Target, a YkuS family protein from Clostridia: MAFVAVEDELGNVRSALEDAGYRVVGMNPADLRRAQAVVVSGMDIDMLQQEDIRTDVPVINAAGLSAEEIVAAVRERLK

Starting binder, an 86-residue minibinder: SNPPSSSKVLIPLFALEGGKFSAYLQLQEKGKKKPKRVKFKNLSPELKKKVLKAIREAIKKAKKELKKGAKVKDYPFVEIQVPIPQ

Modelled complex:
Amino acid sequence: MAFVAVEDELGNVRSALEDAGYRVVGMNPADLRRAQAVVVSGMDIDMLQQEDIRTDVPVINAAGLSAEEIVAAVRERLK
Amino acid sequence: SNPPSSSKVLIPLFALEGGKFSAYLQLQEKGKKKPKRVKFKNLSPELKKKVLKAIREAIKKAKKELKKGAKVKDYPFVEIQVPIPQ
């Protein structure tokens, strides 16, 4: 069972992921620690570091994507 | 504009493609299970300064740990206690 952290305000995305068999969790520290993917609609601050360092789980930006596209992106990244 | 007493700003940081760290600002109210999204632009000037300083320190620490080959299972989180005006 894969845990996917989703921004609370993306209700249609949360529902679509649950229908696809994922366990949807929130954006609190405990939930993020167990998530295998993160879905959010943008970020508040970006700081460029010019280093090739990445968070070890995929982070998917929901902006501009349908709920179906987001489910497909999560499935592809977690295959 | 200020959050309730005993609240804190929680800032998950994500190291993303293109060599950037991105911050997601949220408010965790005491007694609530779910944090809520807050926008950096809506914070008081004093809180903005605290947030930026805390993010810079967290990024510095995260870069140091990742360069040593550590795996980041825990997202770097920044936590700032927020005093509440009446």

The site centered on a target strand, D44 to L48, which paired with the binder's second strand. Nearby lay a largely hydrophobic patch (M27, P29, L32, V38, M43, V59), the acidic E7, and a loop running from Q49 to V57. All structures and changes in binding described here were predicted by a computational model, not measured. Each step was made on, and compared with, the best design so far, called the reference.

Step 1 combined P12F, L16Q and L52F. Binder P12 had rested on target L32 and L16 on V59, while L52 only grazed I45 and M47. The calculation favored the variant, which became the reference. F12 reached target P29 as well as L32, Q16 stayed on V59, and F52 settled against I45 and M47. The larger rings probably buried more hydrophobic surface, though no substitution was tested alone.

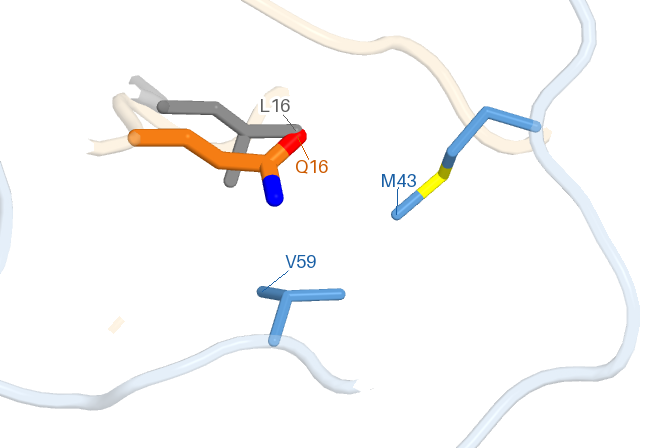
L16Q near target M43 and V59, with the old side chain in gray, the new one in orange and target residues in blue. Dashes in these pictures mark polar contacts in a single prediction; the description keeps to bonds found in a majority of the models.

Step 2 made R37L and F77G. Binder R37 had formed salt bridges with target E7 and D44 and a hydrogen bond to the G42 backbone; F77 had covered P29, L32 and R33. By the model, this design was far less likely to bind. It could not be placed reliably on the target, and losing either the charge or the ring could have been responsible.

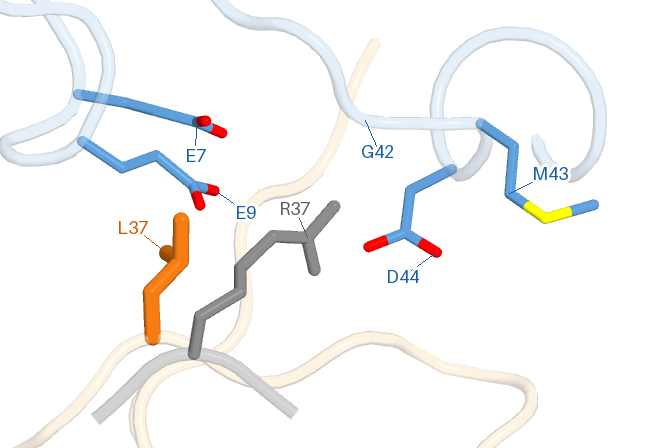
R37L beside target E7, G42, M43 and D44.

Step 3 introduced G19A, F21L and I55S. Binder G19 and F21 had made backbone hydrogen bonds with target Q49 and M47, respectively, with the ring lying on Q49 and I53; I55 had only brushed I45 and M47. The set was strongly disfavored by the calculation. No dependable binding mode emerged, perhaps because the paired strand, or the helix beside it, was disturbed.

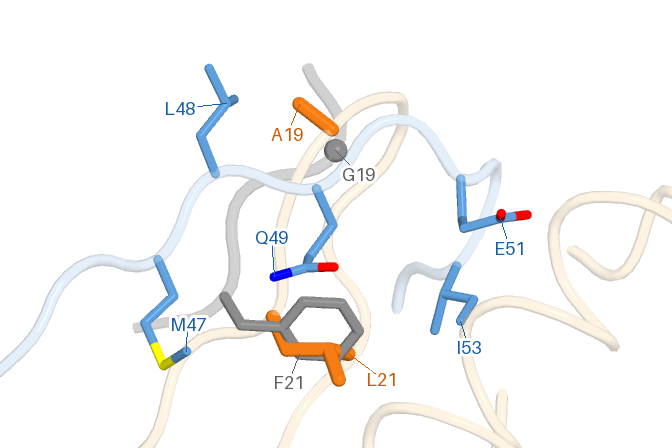
F21L and G19A, laid onto the earlier design's pose, near target M47, Q49 and I53.

Step 4 tried Y75F and P76I in a binder loop, where Y75 had skimmed target T55 and P76 had leaned on V57. The score was essentially unchanged, and the reference stayed. F75 took up target P29, L32 and R33, but binder F77 let go of L32 and R33, and I76 found no lasting partner. One ring had apparently just replaced another.

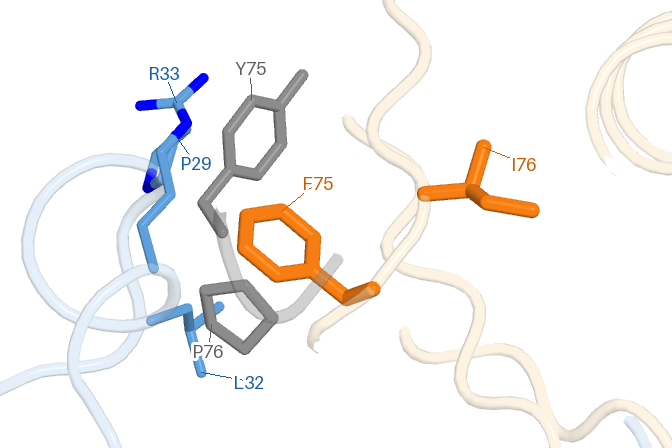
Y75F and P76I near target P29, L32 and R33, with the old binder laid onto the new pose.

Step 5 paired E17N with P76N. Binder E17 had formed a salt bridge with target R77, and P76 lay on V57. The pair was predicted to stabilize the complex and was carried forward. N17 hydrogen-bonded to the backbone of target T55, while N76 bonded to T55 and D56 and still touched V57. Short amides, able to donate and accept hydrogen bonds, seemed well matched to this polar loop.

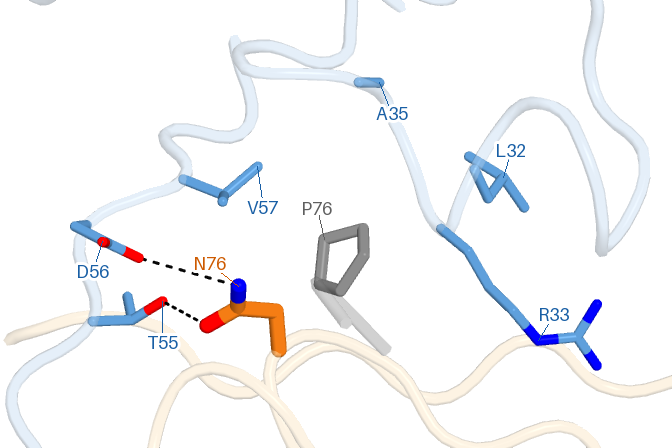
P76N alongside target T55, D56 and V57.

In step 6 the substitutions were S22L and V38R. Binder S22 had sat against target M43 and hydrogen-bonded to D46, while V38 was at the fringe of D44. The result was far inferior by the score. L22 touched M43 and D46 but could not supply the hydrogen bond, and R38 gained no salt bridge. A leucine against a carboxylate was a plausible cost.

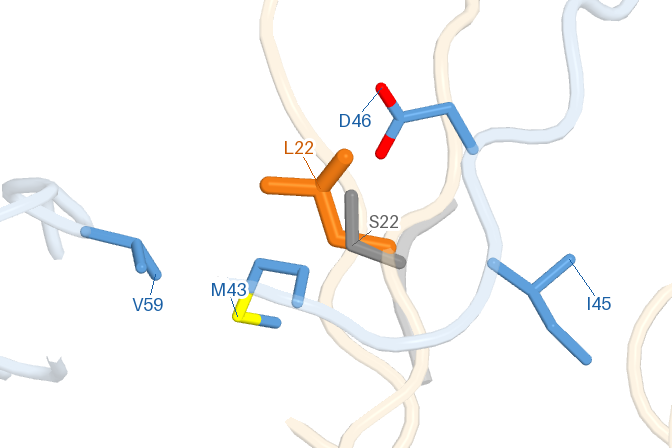
S22L near target M43 and D46.

Step 7 brought together F12Y, F21Q and L25F. Binder F12 had contacted target M27, P29 and L32; F21 had paired with M47 and covered Q49 and I53; L25 had held D44 through packing and a backbone hydrogen bond. The model judged binding much less likely. Y12 lost M27, Q21 kept only glancing contacts, and F25 lay on D44 and I45 without the backbone bond, suggesting that the strand pairing had loosened.

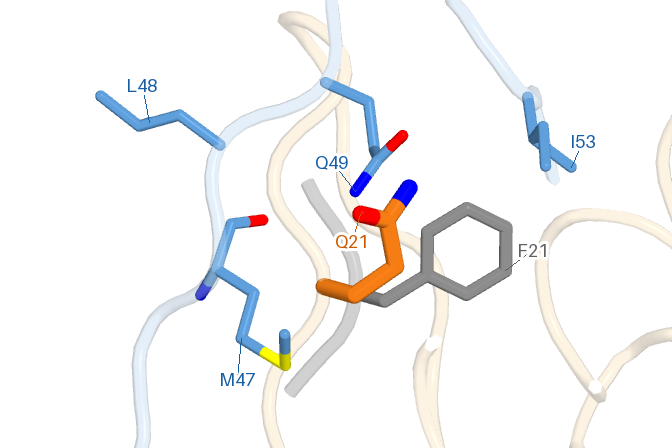
F21Q near target M47, Q49 and I53.

Step 8 made N17E and R37Q, replacing the binder residues that bonded to the target's T55 backbone and to E7, D44 and G42, respectively. A large destabilization of the complex was predicted. E17 returned to target R77, while Q37 merely rested on E9. A neutral amide could not replace the arginine's salt bridges, though the reversion at 17 may also have contributed.

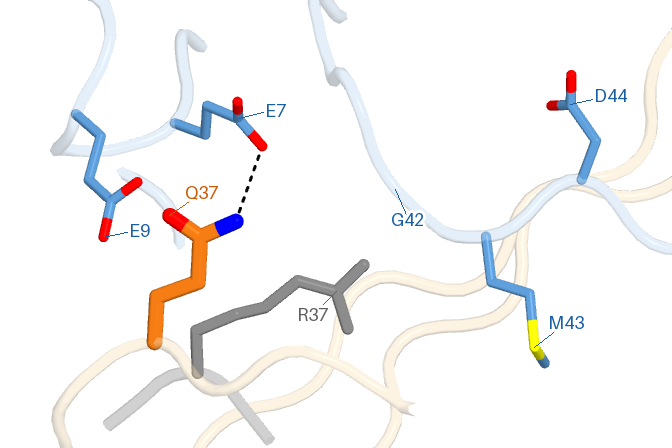
R37Q near target E7, E9 and D44.

Step 9 tested R56Y alone, at a binder helix position that had lain against target M47. The calculation disfavored it. Y56 made no persistent contact, and binder F52 slipped off target I45. The flexible arginine stem probably fitted here better than a rigid ring.

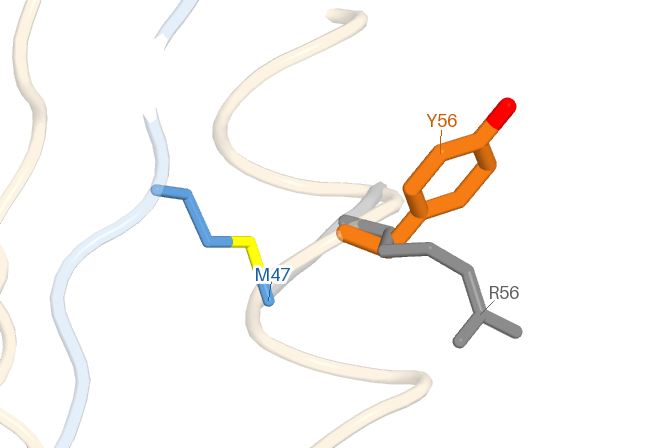
R56Y near target M47.

Step 10 combined A23T and N76Q. Binder A23 had paired with the backbone of target D44 and I45, and N76 had engaged T55, D56 and V57. This variant was inferior by the score. T23 kept the pairing and added a hydrogen bond to the I45 backbone; Q76 bonded to T55 and the V57 backbone but lost D56. Binder Y24 also left target M43, so the added bonds may not have repaid the shifts around them.

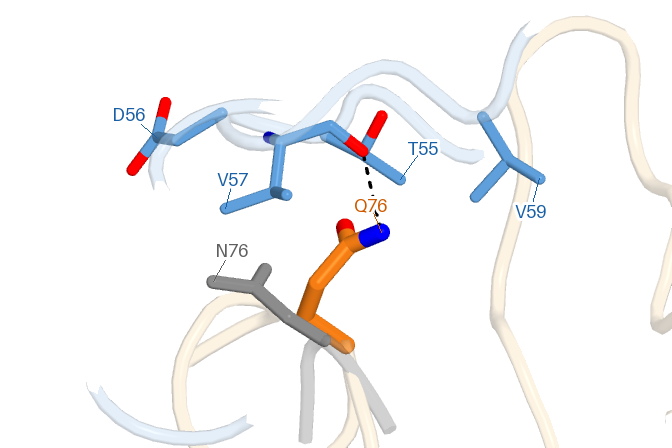
N76Q beside target T55, D56 and V57.

Step 11 was the lone reversion N76P, at the residue that hydrogen-bonded to target T55 and D56. It was predicted to destabilize the complex. Proline, lacking a hydrogen-bond donor, only grazed T55 and V57, which suggested that N76 had contributed to the gain in step 5.

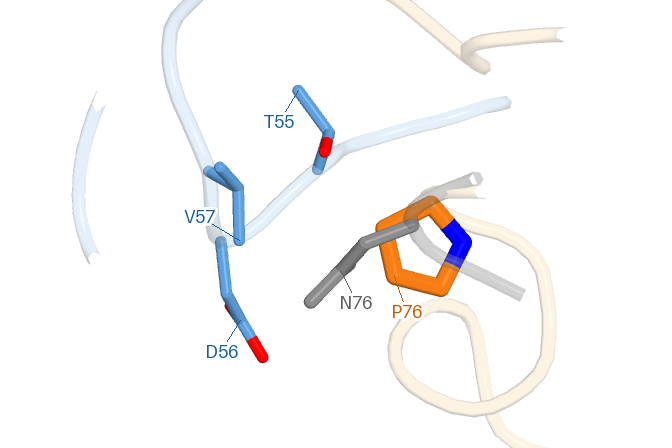
N76P beside target T55, D56 and V57.

Step 12 repeated F12Y and F21Q without L25F, again replacing the rings on target M27, P29 and L32 and on Q49 and I53. The calculation disfavored this heavily. Y12 again lost M27, and Q21 kept its backbone bond to M47 but none of its packing. L25F was therefore not needed for a large drop; making these hydrophobic contacts more polar was the likely problem, although the two sites could not be separated.

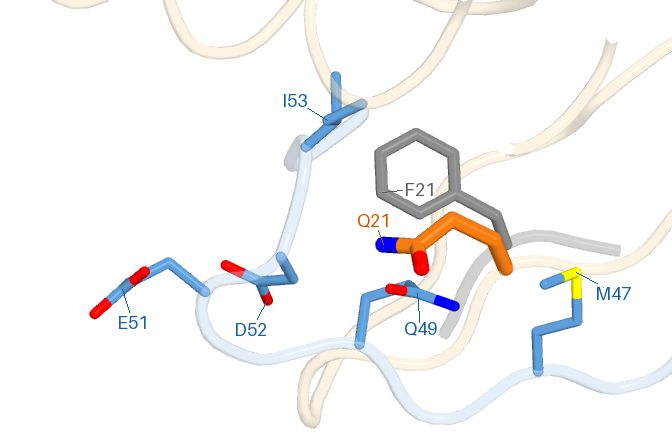
F21Q near target M47, Q49 and I53.

Step 13 made only S22A, where the binder's serine had touched target M43 and bonded to D46. Binding became far less likely, by the model. A22 still reached M43, but the D46 bond vanished, binder F14 and Y24 left M43, and K20 left D46. Since both a smaller and a larger nonpolar residue had now appeared in poorly scoring designs, the hydroxyl probably helped seat this whole region.

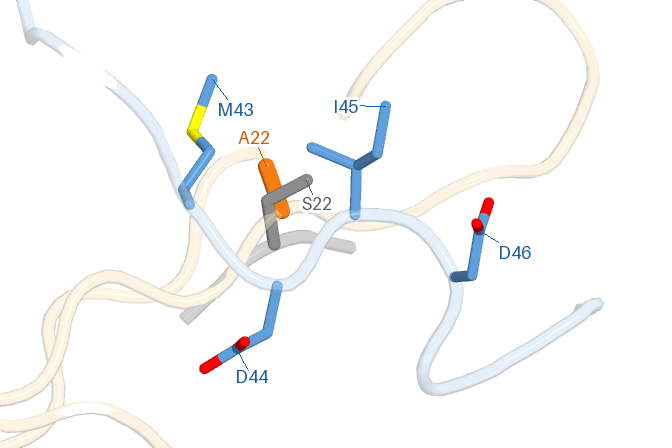
S22A near target M43 and D46.

Step 14 introduced N17D, I59P and K67F. Binder N17 had bonded to the target T55 backbone, I59 had lain on M47 and Q49, and K67 had formed a salt bridge with E51. The score placed the variant below the reference. D17 and F67 had no stable partners, P59 moved to target E51, and binder N76 lost its hydrogen bonds. The proline may also have distorted the helix.

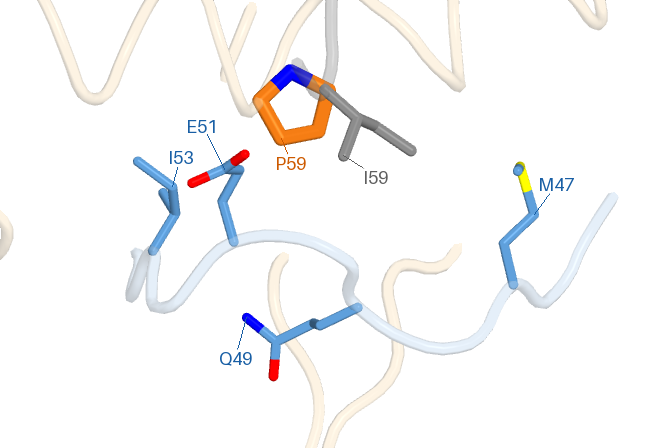
I59P near target M47, Q49 and E51.

Step 15 paired R37N with K63M. Binder R37 had held target E7, D44 and G42, and K63 had hydrogen-bonded to Q49. These changes were predicted to destabilize the complex. N37 made no sustained contact, and M63 lay on target E51 and I53 instead. Removing positive charges from an acidic surface was the likely penalty.

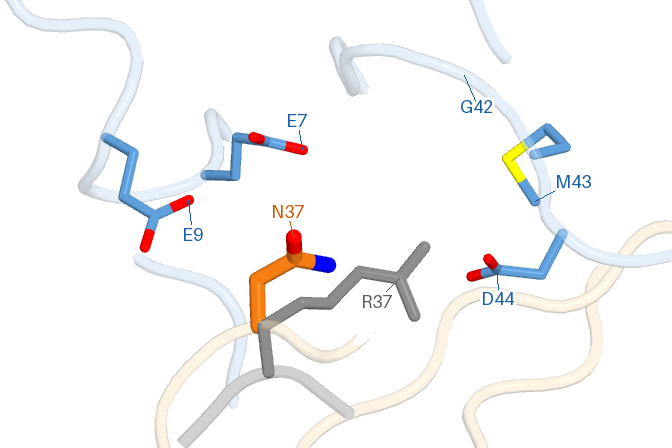
R37N near target E7, G42 and D44.

Step 16 tried N17H and L25R, at binder residues that had bonded to the target T55 backbone and to D44, respectively. The design was markedly inferior by the score. Its position on the target was too uncertain to read contacts from, so the cause remained unclear.

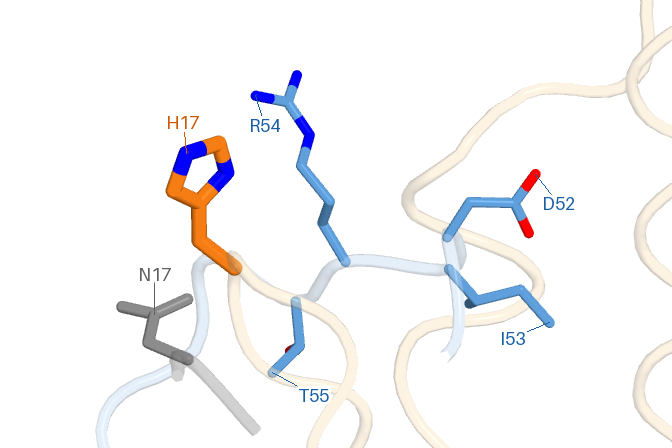
N17H near target I53, R54 and T55.

Step 17 made A62I, at a binder helix position with no regular target contact. It was favored by the calculation and became the reference. I62 had no steady contact either, so the interface did not explain the gain; better packing within the binder was one possibility.

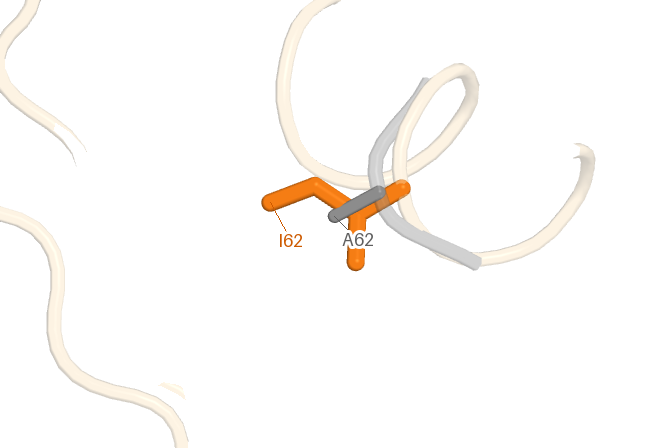
A62I, with no target residue close enough to be drawn.

Step 18 combined N17Y and F77L. Binder N17 had bonded to the target T55 backbone, and F77 had covered P29, L32 and R33. The model found this variant much less likely to bind. It gave no trustworthy pose; bulk at 17 or the missing ring at 77 could each have been the cause.

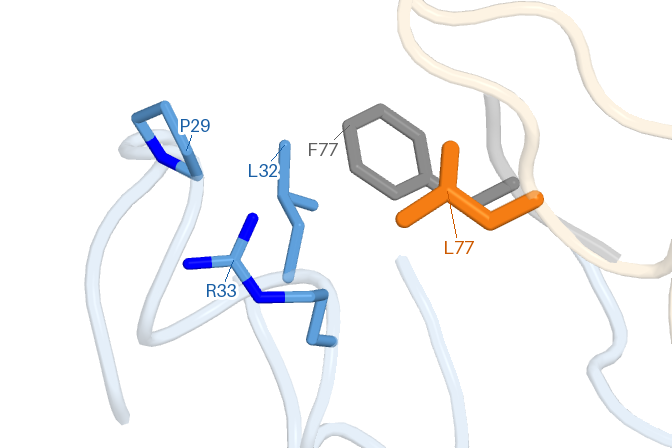
F77L near target P29, L32 and R33.

The best design was the reference from step 17, carrying P12F, L16Q, E17N, L52F, A62I and P76N. It had a confidently predicted interface and was far superior to the start by the score.

Final binder: SNPPSSSKVLIFLFAQNGGKFSAYLQLQEKGKKKPKRVKFKNLSPELKKKVFKAIREAIKKIKKELKKGAKVKDYNFVEIQVPIPQ

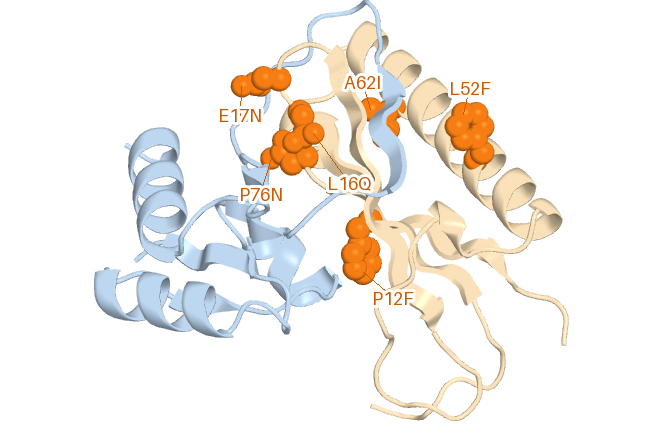
The final complex, with the target in pale blue, the binder in pale orange and side chains that differ from the start as orange spheres.

For this target, the predictions favored a binder strand, residues 19 to 25, paired with the backbone from D44 to Q49 and carrying serine at 22 to bond with target D46. Around it they favored phenylalanines on hydrophobic surface: binder 12 and 77 over target P29 and L32, 21 on Q49 and I53, and 52 on I45 and M47. The target's polar edges appeared to want arginine at binder 37 for E7 and D44, lysine at 63 for Q49 and E51, and short amides at 17 and 76 for the T55 loop. Isoleucine at 62 was preferred to alanine without steadily touching the target.

The clearest things to avoid, each tested alone, were alanine at 22, tyrosine at 56 and proline at 76. Designs that neutralized R37, replaced F21 or F77, or put proline in the helix were also disfavored by the calculation, but always alongside other substitutions, so those lessons were less certain.